Researcher: The target is a cupin domain-containing protein from Frisingicoccus sp., with this sequence: MAVNIINWDELDWEPIREKMRKKCFNPSGCTIQIAEIEKGHTPGPHKHIYEQIAYILQGECDFYVDGYPYHMTPGTIMAIPPMSEHYIVATSDETVVNLDVFTPVRPEYKQGEIVRKIIKRPEDEE
The starting binder, our first parent sequence, is: GKTYSAKAIEVAQAIYRQAVKKGLTPEEAMEVIRSLARSNDGEQAALYLDVLDIFEETFKGNNQ

Here is the predicted structure of the unmutated complex.
């Protein structure tokens, strides 16, 4: 059974909209997204069937869930219930790095092709 | 905006997990849900119509 392994730098960024971009990793049970959000981006309120974990790796933001702004700093983690309206608002001058986990898998969030090999994998050996 | 019962959300998630396991597209899953709504009446039909709305908000709307 092959291990699904990437380094984020092996994938290209996909723009979401101005000042927001993402990369996706799709194991079998969930979708993982890393996103970079710059201050001054346009907020995108939405809701969906997925439970979503939001984890802040860098920067600060207000994460709105059902109208309430949860202030998040690096190390803060939140589980957003399915069908709760939510959106992120970057509040720091430093780029916000947000890791999201969606369960179950989001088929519309495609994992991109490996465009730069960093990780040595068994299939690369003899 | 519209709110959904915990039951409707639970049923929607269960159907979606099955659809993913079986390799169905969201549109194929929505056809199954439409069939379930047509095959029922009263509160059960209303439940499946709510499940359908959840799928539409997830897969046909902006979900970024």
């Amino acid at each position: 059974m092959a291990v699904n392994i990437i380094n984020w730098d092996e994938l290209d960024w996909e723009p979401i909209r101005e000042k927001m971009r993402k990369k996706c990793f799709n194991p079998s049970g969930c979708t993982i997204q890393i996103a970079e959000i710059e201050k001054g981006h346009t907020p995108g309120p939405h809701k969906h069937i997925y439970e979503q974990i939001a984890y802040i790796l860098q920067g600060e933001c207000d994460f709105y869930v059902d109208g309430y702004p949860y202030h998040m700093t690096p190390g803060t983690i939140m589980a957003i219930p399915p069908m709760s309206e939510h959106y992120i608002v970057a509040t720091s001058d430093e780029t916000v790095v947000n890791l999201d986990v969606f369960t179950p898998v989001r088929p519309e969030y495609k994992q991109g092709e490996i465009v730069r090999k960093i990780i040595k994998r068994p299939e690369d050996e003899e | 905006g519209k709110t959904y019962s915990a039951k409707a959300i639970e049923v929607a998630q269960a159907i979606y997990r099955q659809a993913v396991k079986k390799g169905l597209t969201p549109e194929e899953a929505m056809e199954v849900i439409r069939s379930l709504a047509r095959s029922n009446d009263g509160e059960q039909a209303a439940l499946y119509l709510d499940v359908l709305d959840i799928f539409e908000e997830t897969f046909k709307g902006n979900n970024q």
Every structure and binding effect we discuss is calculated; none comes from an experiment. The first mutation is Q64N, in the loop at the binder's C-terminal end. How does this mutant compare with the parent sequence?

Modeller: It is predicted to be tolerated, ranking level with its parent. In the parent, the backbone of binder Q64 hydrogen-bonds to target H46. In the mutant, N64 loses that bond and only grazes target Y109. Asparagine keeps the amide but is shorter, and the modelled binding seems not to depend on this end contact.

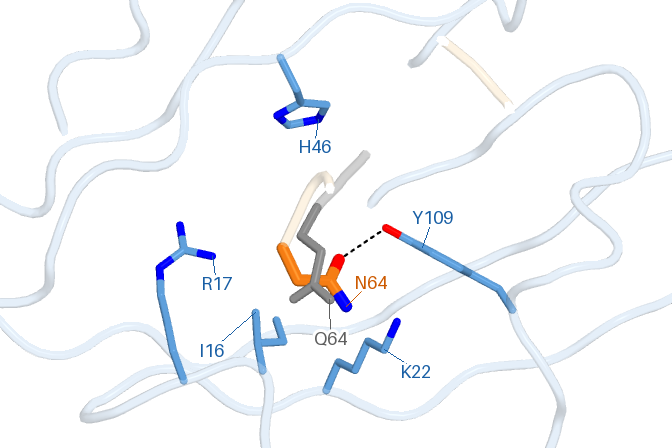
Close-up of Q64N, with the binder's old side chain in gray, the new one in orange, and target residues including H46 and Y109 in blue. The close-ups each come from a single predicted structure, whose polar contacts are dashed; the discussion ignores those that don't recur across predictions.

Researcher: Next is a double mutant, K2H/F59P. Position 2 is in the N-terminal loop and position 59 is in helix 3. What happens?

Modeller: The pair is inferior by the score. In the parent sequence, the backbone of K2 hydrogen-bonds to target K47, while the ring of F59 lies against target Y50. The mutant has no reliably predicted placement on the target, so neither new residue can be assigned a contact. Proline is smaller than phenylalanine and not aromatic, so lost cover over Y50 may contribute, but the two mutations are not separated here.

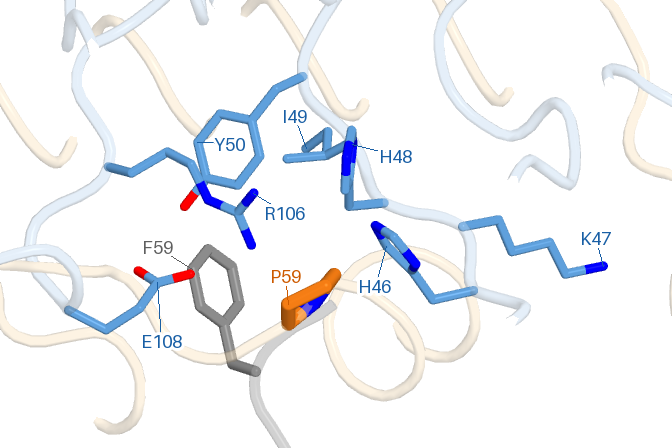
Close-up of F59P, laid onto the earlier design's pose, with target residues including H48, I49 and Y50.

Researcher: E57L replaces a charged residue in helix 3 with a nonpolar one. Does the parent sequence still hold its place?

Modeller: Yes, because there is no predicted gain or loss. E57 forms a salt bridge with target K47 and also rests on target M83. L57 gives up the charge pairing but touches both residues, while the neighboring F55 loses its contact with target I49. Leucine's nonpolar contact with M83 probably makes up for the missing charge.

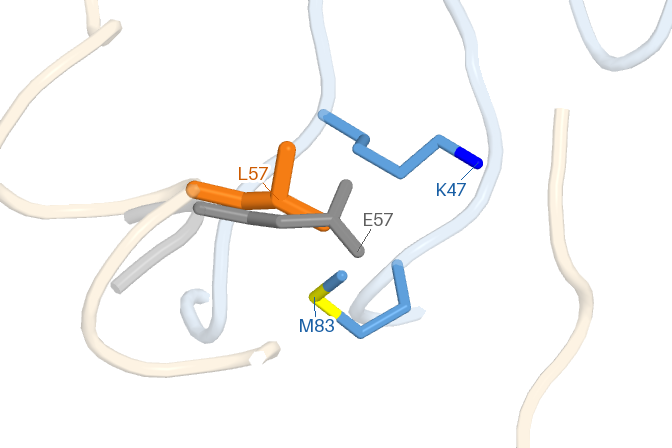
Close-up of E57L, with target residues K47 and M83.

Researcher: N63Y puts a large aromatic residue in the C-terminal loop. What does it do?

Modeller: It is predicted to be harmless, neither better nor worse than the parent sequence. The backbone of N63 hydrogen-bonds to target Y109 in the parent. Y63 loses that bond and finds no lasting contact of its own. The bond therefore appears to add little to the predicted affinity, and a bigger side chain does not automatically find a surface to cover.

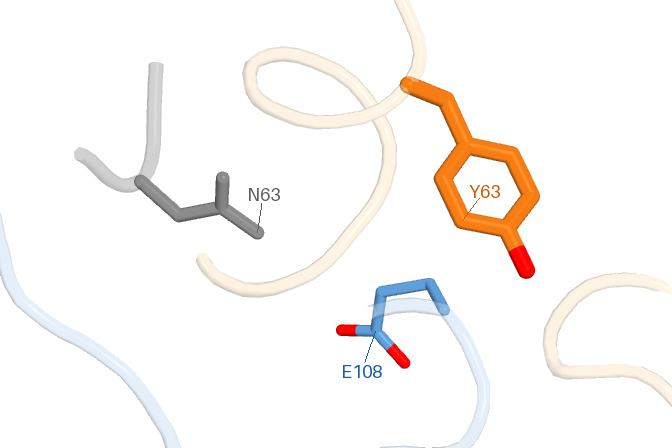
Close-up of N63Y, with the old binder laid onto the new pose and target residue E108 drawn.

Researcher: In helix 1, R17M swaps a positive charge for a nonpolar side chain. Is the charge needed?

Modeller: Apparently not: the mutant matches the parent sequence by the score. R17 of the binder lies against target P104, and M17 does the same. The only recorded loss is elsewhere, where Q13 no longer touches target P82. Since proline is nonpolar, the carbon-rich part of arginine may be doing a job that methionine can also do.

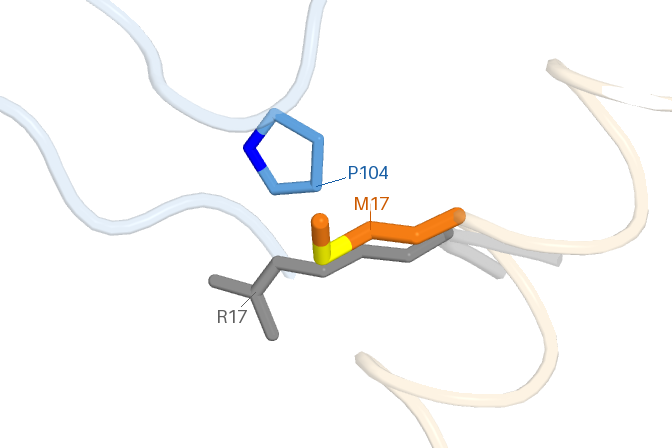
Close-up of R17M on the binder, with target residue P104.

Researcher: F55M, in helix 3, exchanges an aromatic residue for a flexible nonpolar one. How does it fare?

Modeller: It is predicted to be tolerated, with no real change in rank. F55 rests on target I49, whereas M55 makes only slight contact there. Around it, Q13 loses target P82, and E57 trades its salt bridge with target K47 for simple packing against the same residue. Both side chains at position 55 are nonpolar, which may be enough beside an isoleucine.

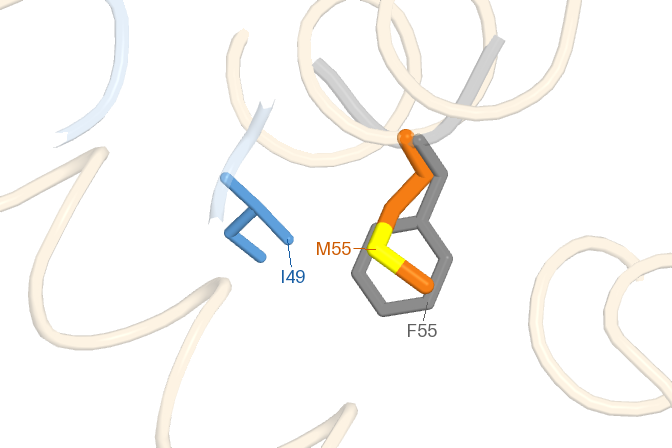
Close-up of F55M, with target residue I49.

Researcher: Back at the C-terminal end, Q64F brings in an aromatic ring. Does it help the parent sequence?

Modeller: No predicted gain appears, and no loss either. The backbone bond from position 64 to target H46 survives, and the new ring covers target M20, Q33, A35 and I37. Meanwhile, Q13 loses target P82, F55 loses target I49, and the salt bridge from E57 to target K47 becomes packing. The new nonpolar contacts are probably offset by those losses.

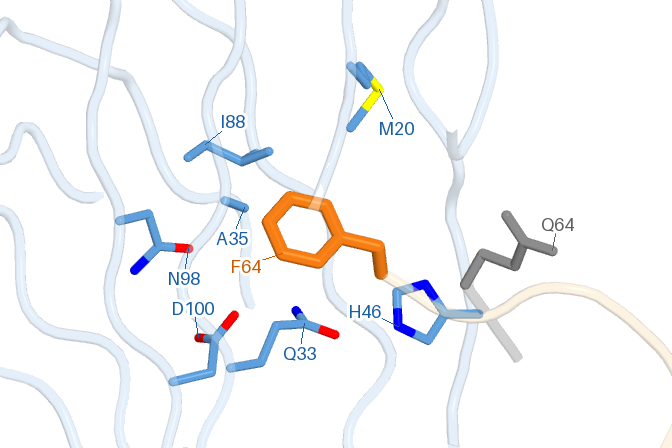
Close-up of Q64F, with target residues including M20, Q33, A35 and H46.

Researcher: Another double mutant is Y16H/R38K. Position 16 is in helix 1, and position 38 is in helix 2. What is the verdict?

Modeller: This mutant is superior by the score, so both mutations are carried into the parent sequence. Y16 touches target I49, Y50 and P104, and its side chain hydrogen-bonds to the backbone of V105. H16 keeps that bond and the contacts with Y50 and P104, giving up I49 but reaching target P107. V20 also reaches P107, although K2 loses its backbone bond to target K47, Q13 loses P82, and the E57 salt bridge becomes packing. Histidine is smaller than tyrosine yet still aromatic and polar, which may suit this site. Position 38 has no steady target contact before or after, but the two mutations were not tested apart, so the gain belongs to the pair.

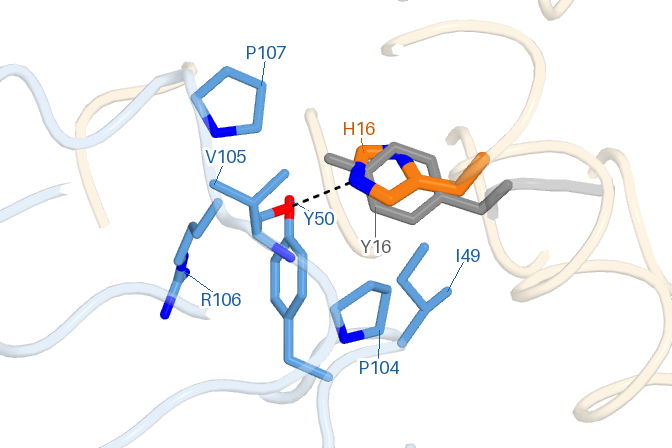
Close-up of Y16H, with target residues including Y50, P104, V105 and P107.

Researcher: On that new parent sequence, I54T/E57Q makes two changes in helix 3. What follows?

Modeller: The pair is predicted to be strongly damaging. In the parent, I54 lies against target I49 and M83, and E57 against target K47 and M83. The mutant has no trustworthy predicted pose, so its contacts cannot be read. Threonine is more polar than isoleucine and may suit the nonpolar I49 and M83 poorly, but the share owed to E57Q remains unknown.

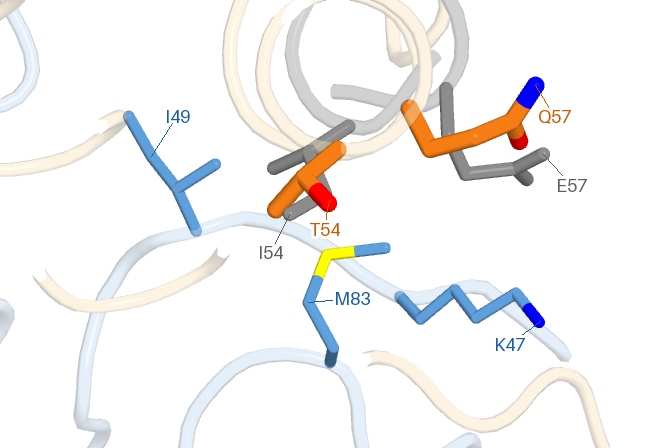
Close-up of I54T/E57Q, laid onto the earlier design's pose, with target residues K47, I49 and M83.

Researcher: N62D adds a negative charge in the C-terminal loop. Does that matter?

Modeller: It does: the mutation is predicted to be advantageous and joins the parent sequence. N62 has only a faint contact with target E108, and D62 has no steady one. The gains are next door. The side chain of N63 now hydrogen-bonds to the backbone of target K47, its own backbone bonds to target R106, and the backbone of Q64 bonds to target R17. D62 itself touches nothing that would explain the improvement, so any effect would have to be indirect.

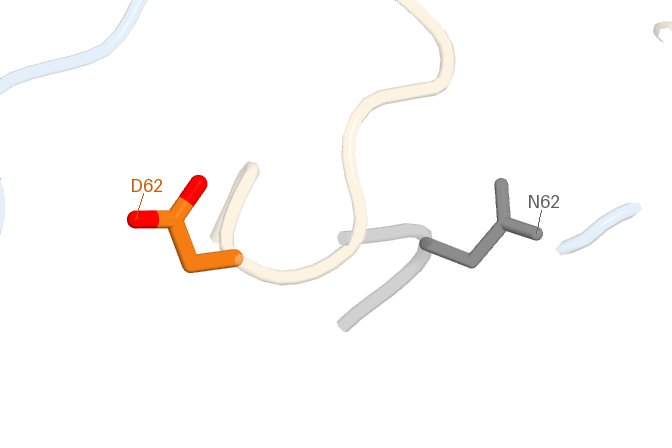
Close-up of N62D, with the old binder laid onto the new pose and no target residue near enough to be drawn.

Researcher: I54F/F59S rearranges helix 3, adding an aromatic ring at one position and removing one at another. Where does it rank?

Modeller: Below the parent sequence, with a predicted loss. F54 still touches target I49 and M83, as I54 does. F59 rests on target E108 in the parent, while S59 has no lasting contact. The whole pose also shifts: H16 gains target I49 but loses P107, and both A12 and Q13 lose their packing on I49. Replacing a large aromatic with small, polar serine may be costly, though F54 could share the blame.

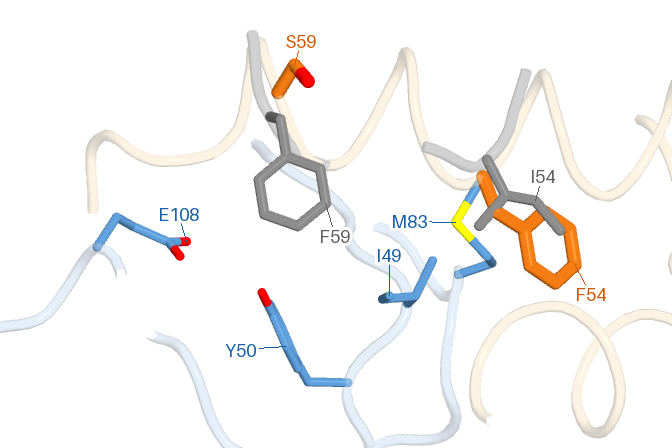
Close-up of I54F/F59S, with target residues I49, Y50, M83 and E108.

Researcher: A12V is a modest enlargement in helix 1. Can the parent sequence accommodate it?

Modeller: The prediction says no; the mutant is far inferior by the score. A12 sits against target I49, and with V12 the model finds no dependable pose. Both residues are nonpolar, so size is the likelier problem: the helix may lie too close to the target here for a larger side chain.

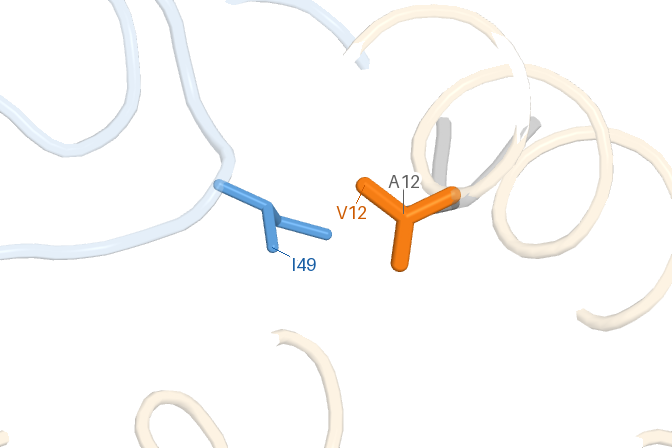
Close-up of A12V, with target residue I49.

Researcher: T58I, in helix 3, keeps a side chain of roughly similar bulk but removes its hydroxyl group. What is the effect?

Modeller: A large predicted loss. T58 touches target H48, I49 and Y50, and its side chain hydrogen-bonds to the backbone of I49. The mutant's placement is too uncertain to give I58 any contacts. Isoleucine cannot make a side-chain hydrogen bond, so the missing polar group is a reasonable explanation.

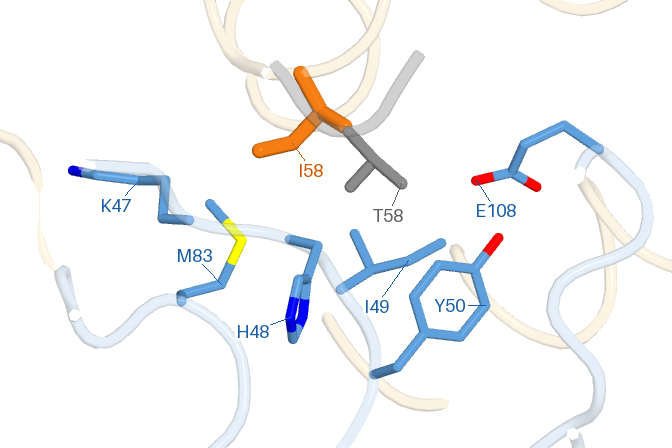
Close-up of T58I, with target residues including H48, I49 and Y50.

Researcher: H16F returns to position 16 with an aromatic ring that has no polar group. How does it compare with H16?

Modeller: It is predicted to be harmful. F16 keeps the contacts with target Y50, P104 and P107 and adds I49, but the side-chain hydrogen bond to the backbone of V105 disappears. K2 regains its backbone bond to target K47, while V20 loses P107 and N63 loses its bonds to K47 and R106. More packing does not rescue the mutant, which suggests that a polar aromatic residue is worth keeping here.

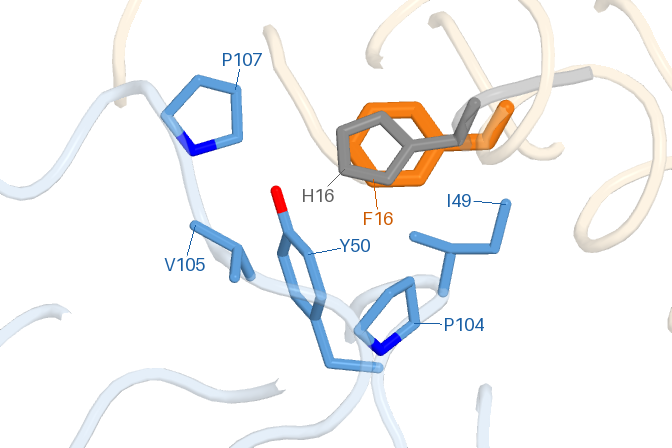
Close-up of H16F, with target residues I49, Y50, P104, V105 and P107.

Researcher: F55R puts a positive charge in helix 3. Does the parent sequence tolerate it?

Modeller: No, it is predicted to be severely damaging. F55 makes only a light contact with target I49 in this parent, yet R55 leaves the complex without a credible pose. The contact alone does not account for so large a drop. Charge beside a nonpolar residue is the likely difficulty, since uncharged methionine was harmless at this position in the earlier parent.

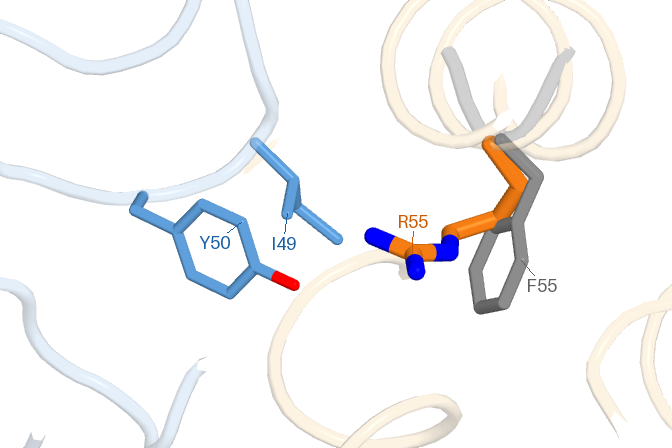
Close-up of F55R, laid onto the earlier design's pose, with target residues I49 and Y50.

Researcher: I54M exchanges a branched nonpolar side chain in helix 3 for a longer, unbranched one. What changes?

Modeller: The mutant is far superior by the score, and M54 enters the parent sequence. I54 touches target I49 and M83; M54 keeps only M83. H16 picks up I49 and drops P107, while A12 and Q13 lose their packing on I49. Those same shifts accompany the inferior I54F/F59S, so they cannot explain the gain by themselves. Methionine's length and flexibility may suit M83, but the contacts do not prove it.

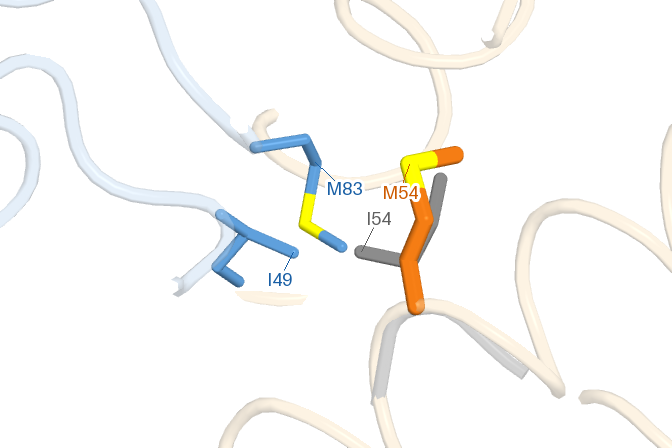
Close-up of I54M, with target residues I49 and M83.

Researcher: R17V revisits helix 1 with a shorter nonpolar side chain. Does it alter the ranking?

Modeller: Hardly at all; it is predicted to be harmless. Binder R17 lies against target P104, and V17 does too. As with R17M, a nonpolar side chain seems able to replace arginine at this proline.

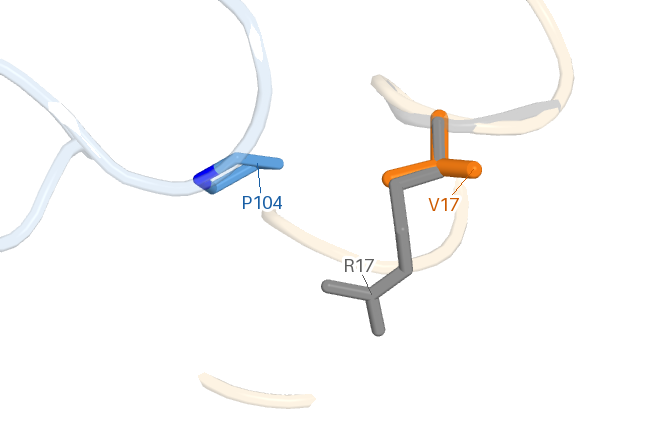
Close-up of R17V on the binder, with target residue P104.

Researcher: I9K places a positive charge near the start of helix 1. What does the model predict?

Modeller: A severe loss relative to the parent sequence. I9 rests on target P82, whereas the mutant has no pose firm enough to show where K9 goes. A charged side chain is probably a poor partner for nonpolar proline.

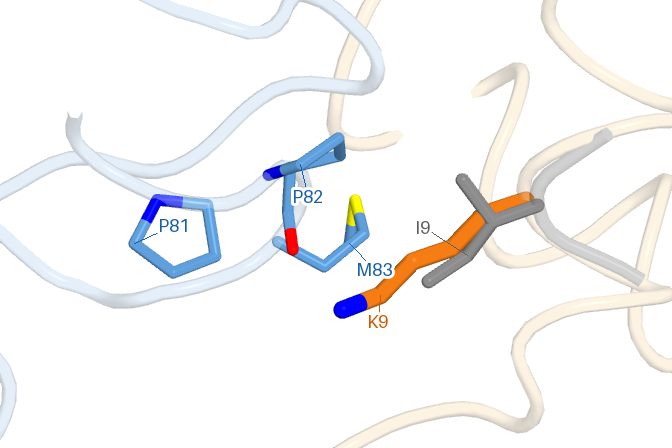
Close-up of I9K, laid onto the earlier design's pose, with target residues P81, P82 and M83.

Researcher: Which design stands as the overall best, and what does it carry?

Modeller: It is the parent sequence with Y16H/R38K, N62D and I54M, predicted to be far superior to the starting design, with a confidently modelled interface. Its sequence is: GKTYSAKAIEVAQAIHRQAVKKGLTPEEAMEVIRSLAKSNDGEQAALYLDVLDMFEETFKGDNQ

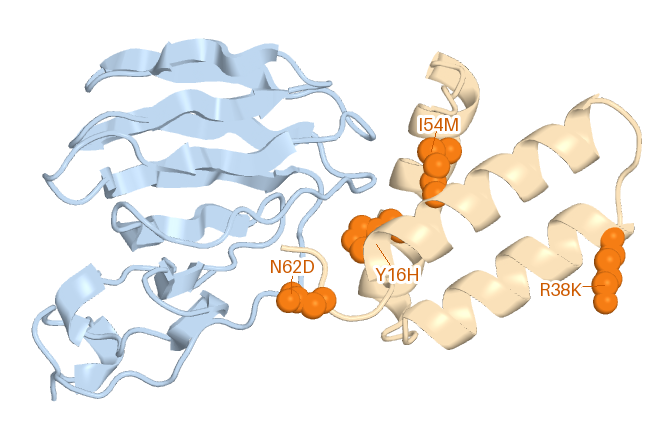
The whole final complex, with the target in pale blue, the binder in pale orange, and side chains that differ from the start as orange spheres.

Researcher: What does this target want from a binder?

Modeller: The predictions favor two helices, 1 and 3, that place nonpolar side chains against target I49, P82, M83 and P104, with polar groups at a few chosen points. In helix 1, position 9 should stay nonpolar against P82, and lysine is to be avoided. Position 12 favors small alanine; even valine is predicted to be too much. Position 16 favors an aromatic that can hydrogen-bond to the backbone of V105, with histidine ahead of phenylalanine. Position 17 is forgiving, since arginine, methionine and valine all rest on P104.

In helix 3, methionine is the best choice seen at position 54, above M83. Threonine and phenylalanine fared worse there, but only alongside other mutations. Position 55 accepts phenylalanine or methionine but not arginine. Position 58 favors threonine, whose side chain bonds to the backbone of I49. At position 57, leucine could replace glutamate in the starting design, so the charge looks optional; glutamine was tested only in a damaging pair. Phenylalanine is the safer choice at position 59, although both of its replacements were also tested in pairs.

The C-terminal loop is more permissive. Changes at 63 and 64 were neutral in the starting design, but have not been retested since N62D, after which both residues gained hydrogen bonds. The broader lesson is to judge a contact by what its loss does to the prediction: adding packing at position 16 did not make up for a lost hydrogen bond, and the strongest single gain, I54M, came with fewer contacts at its own position.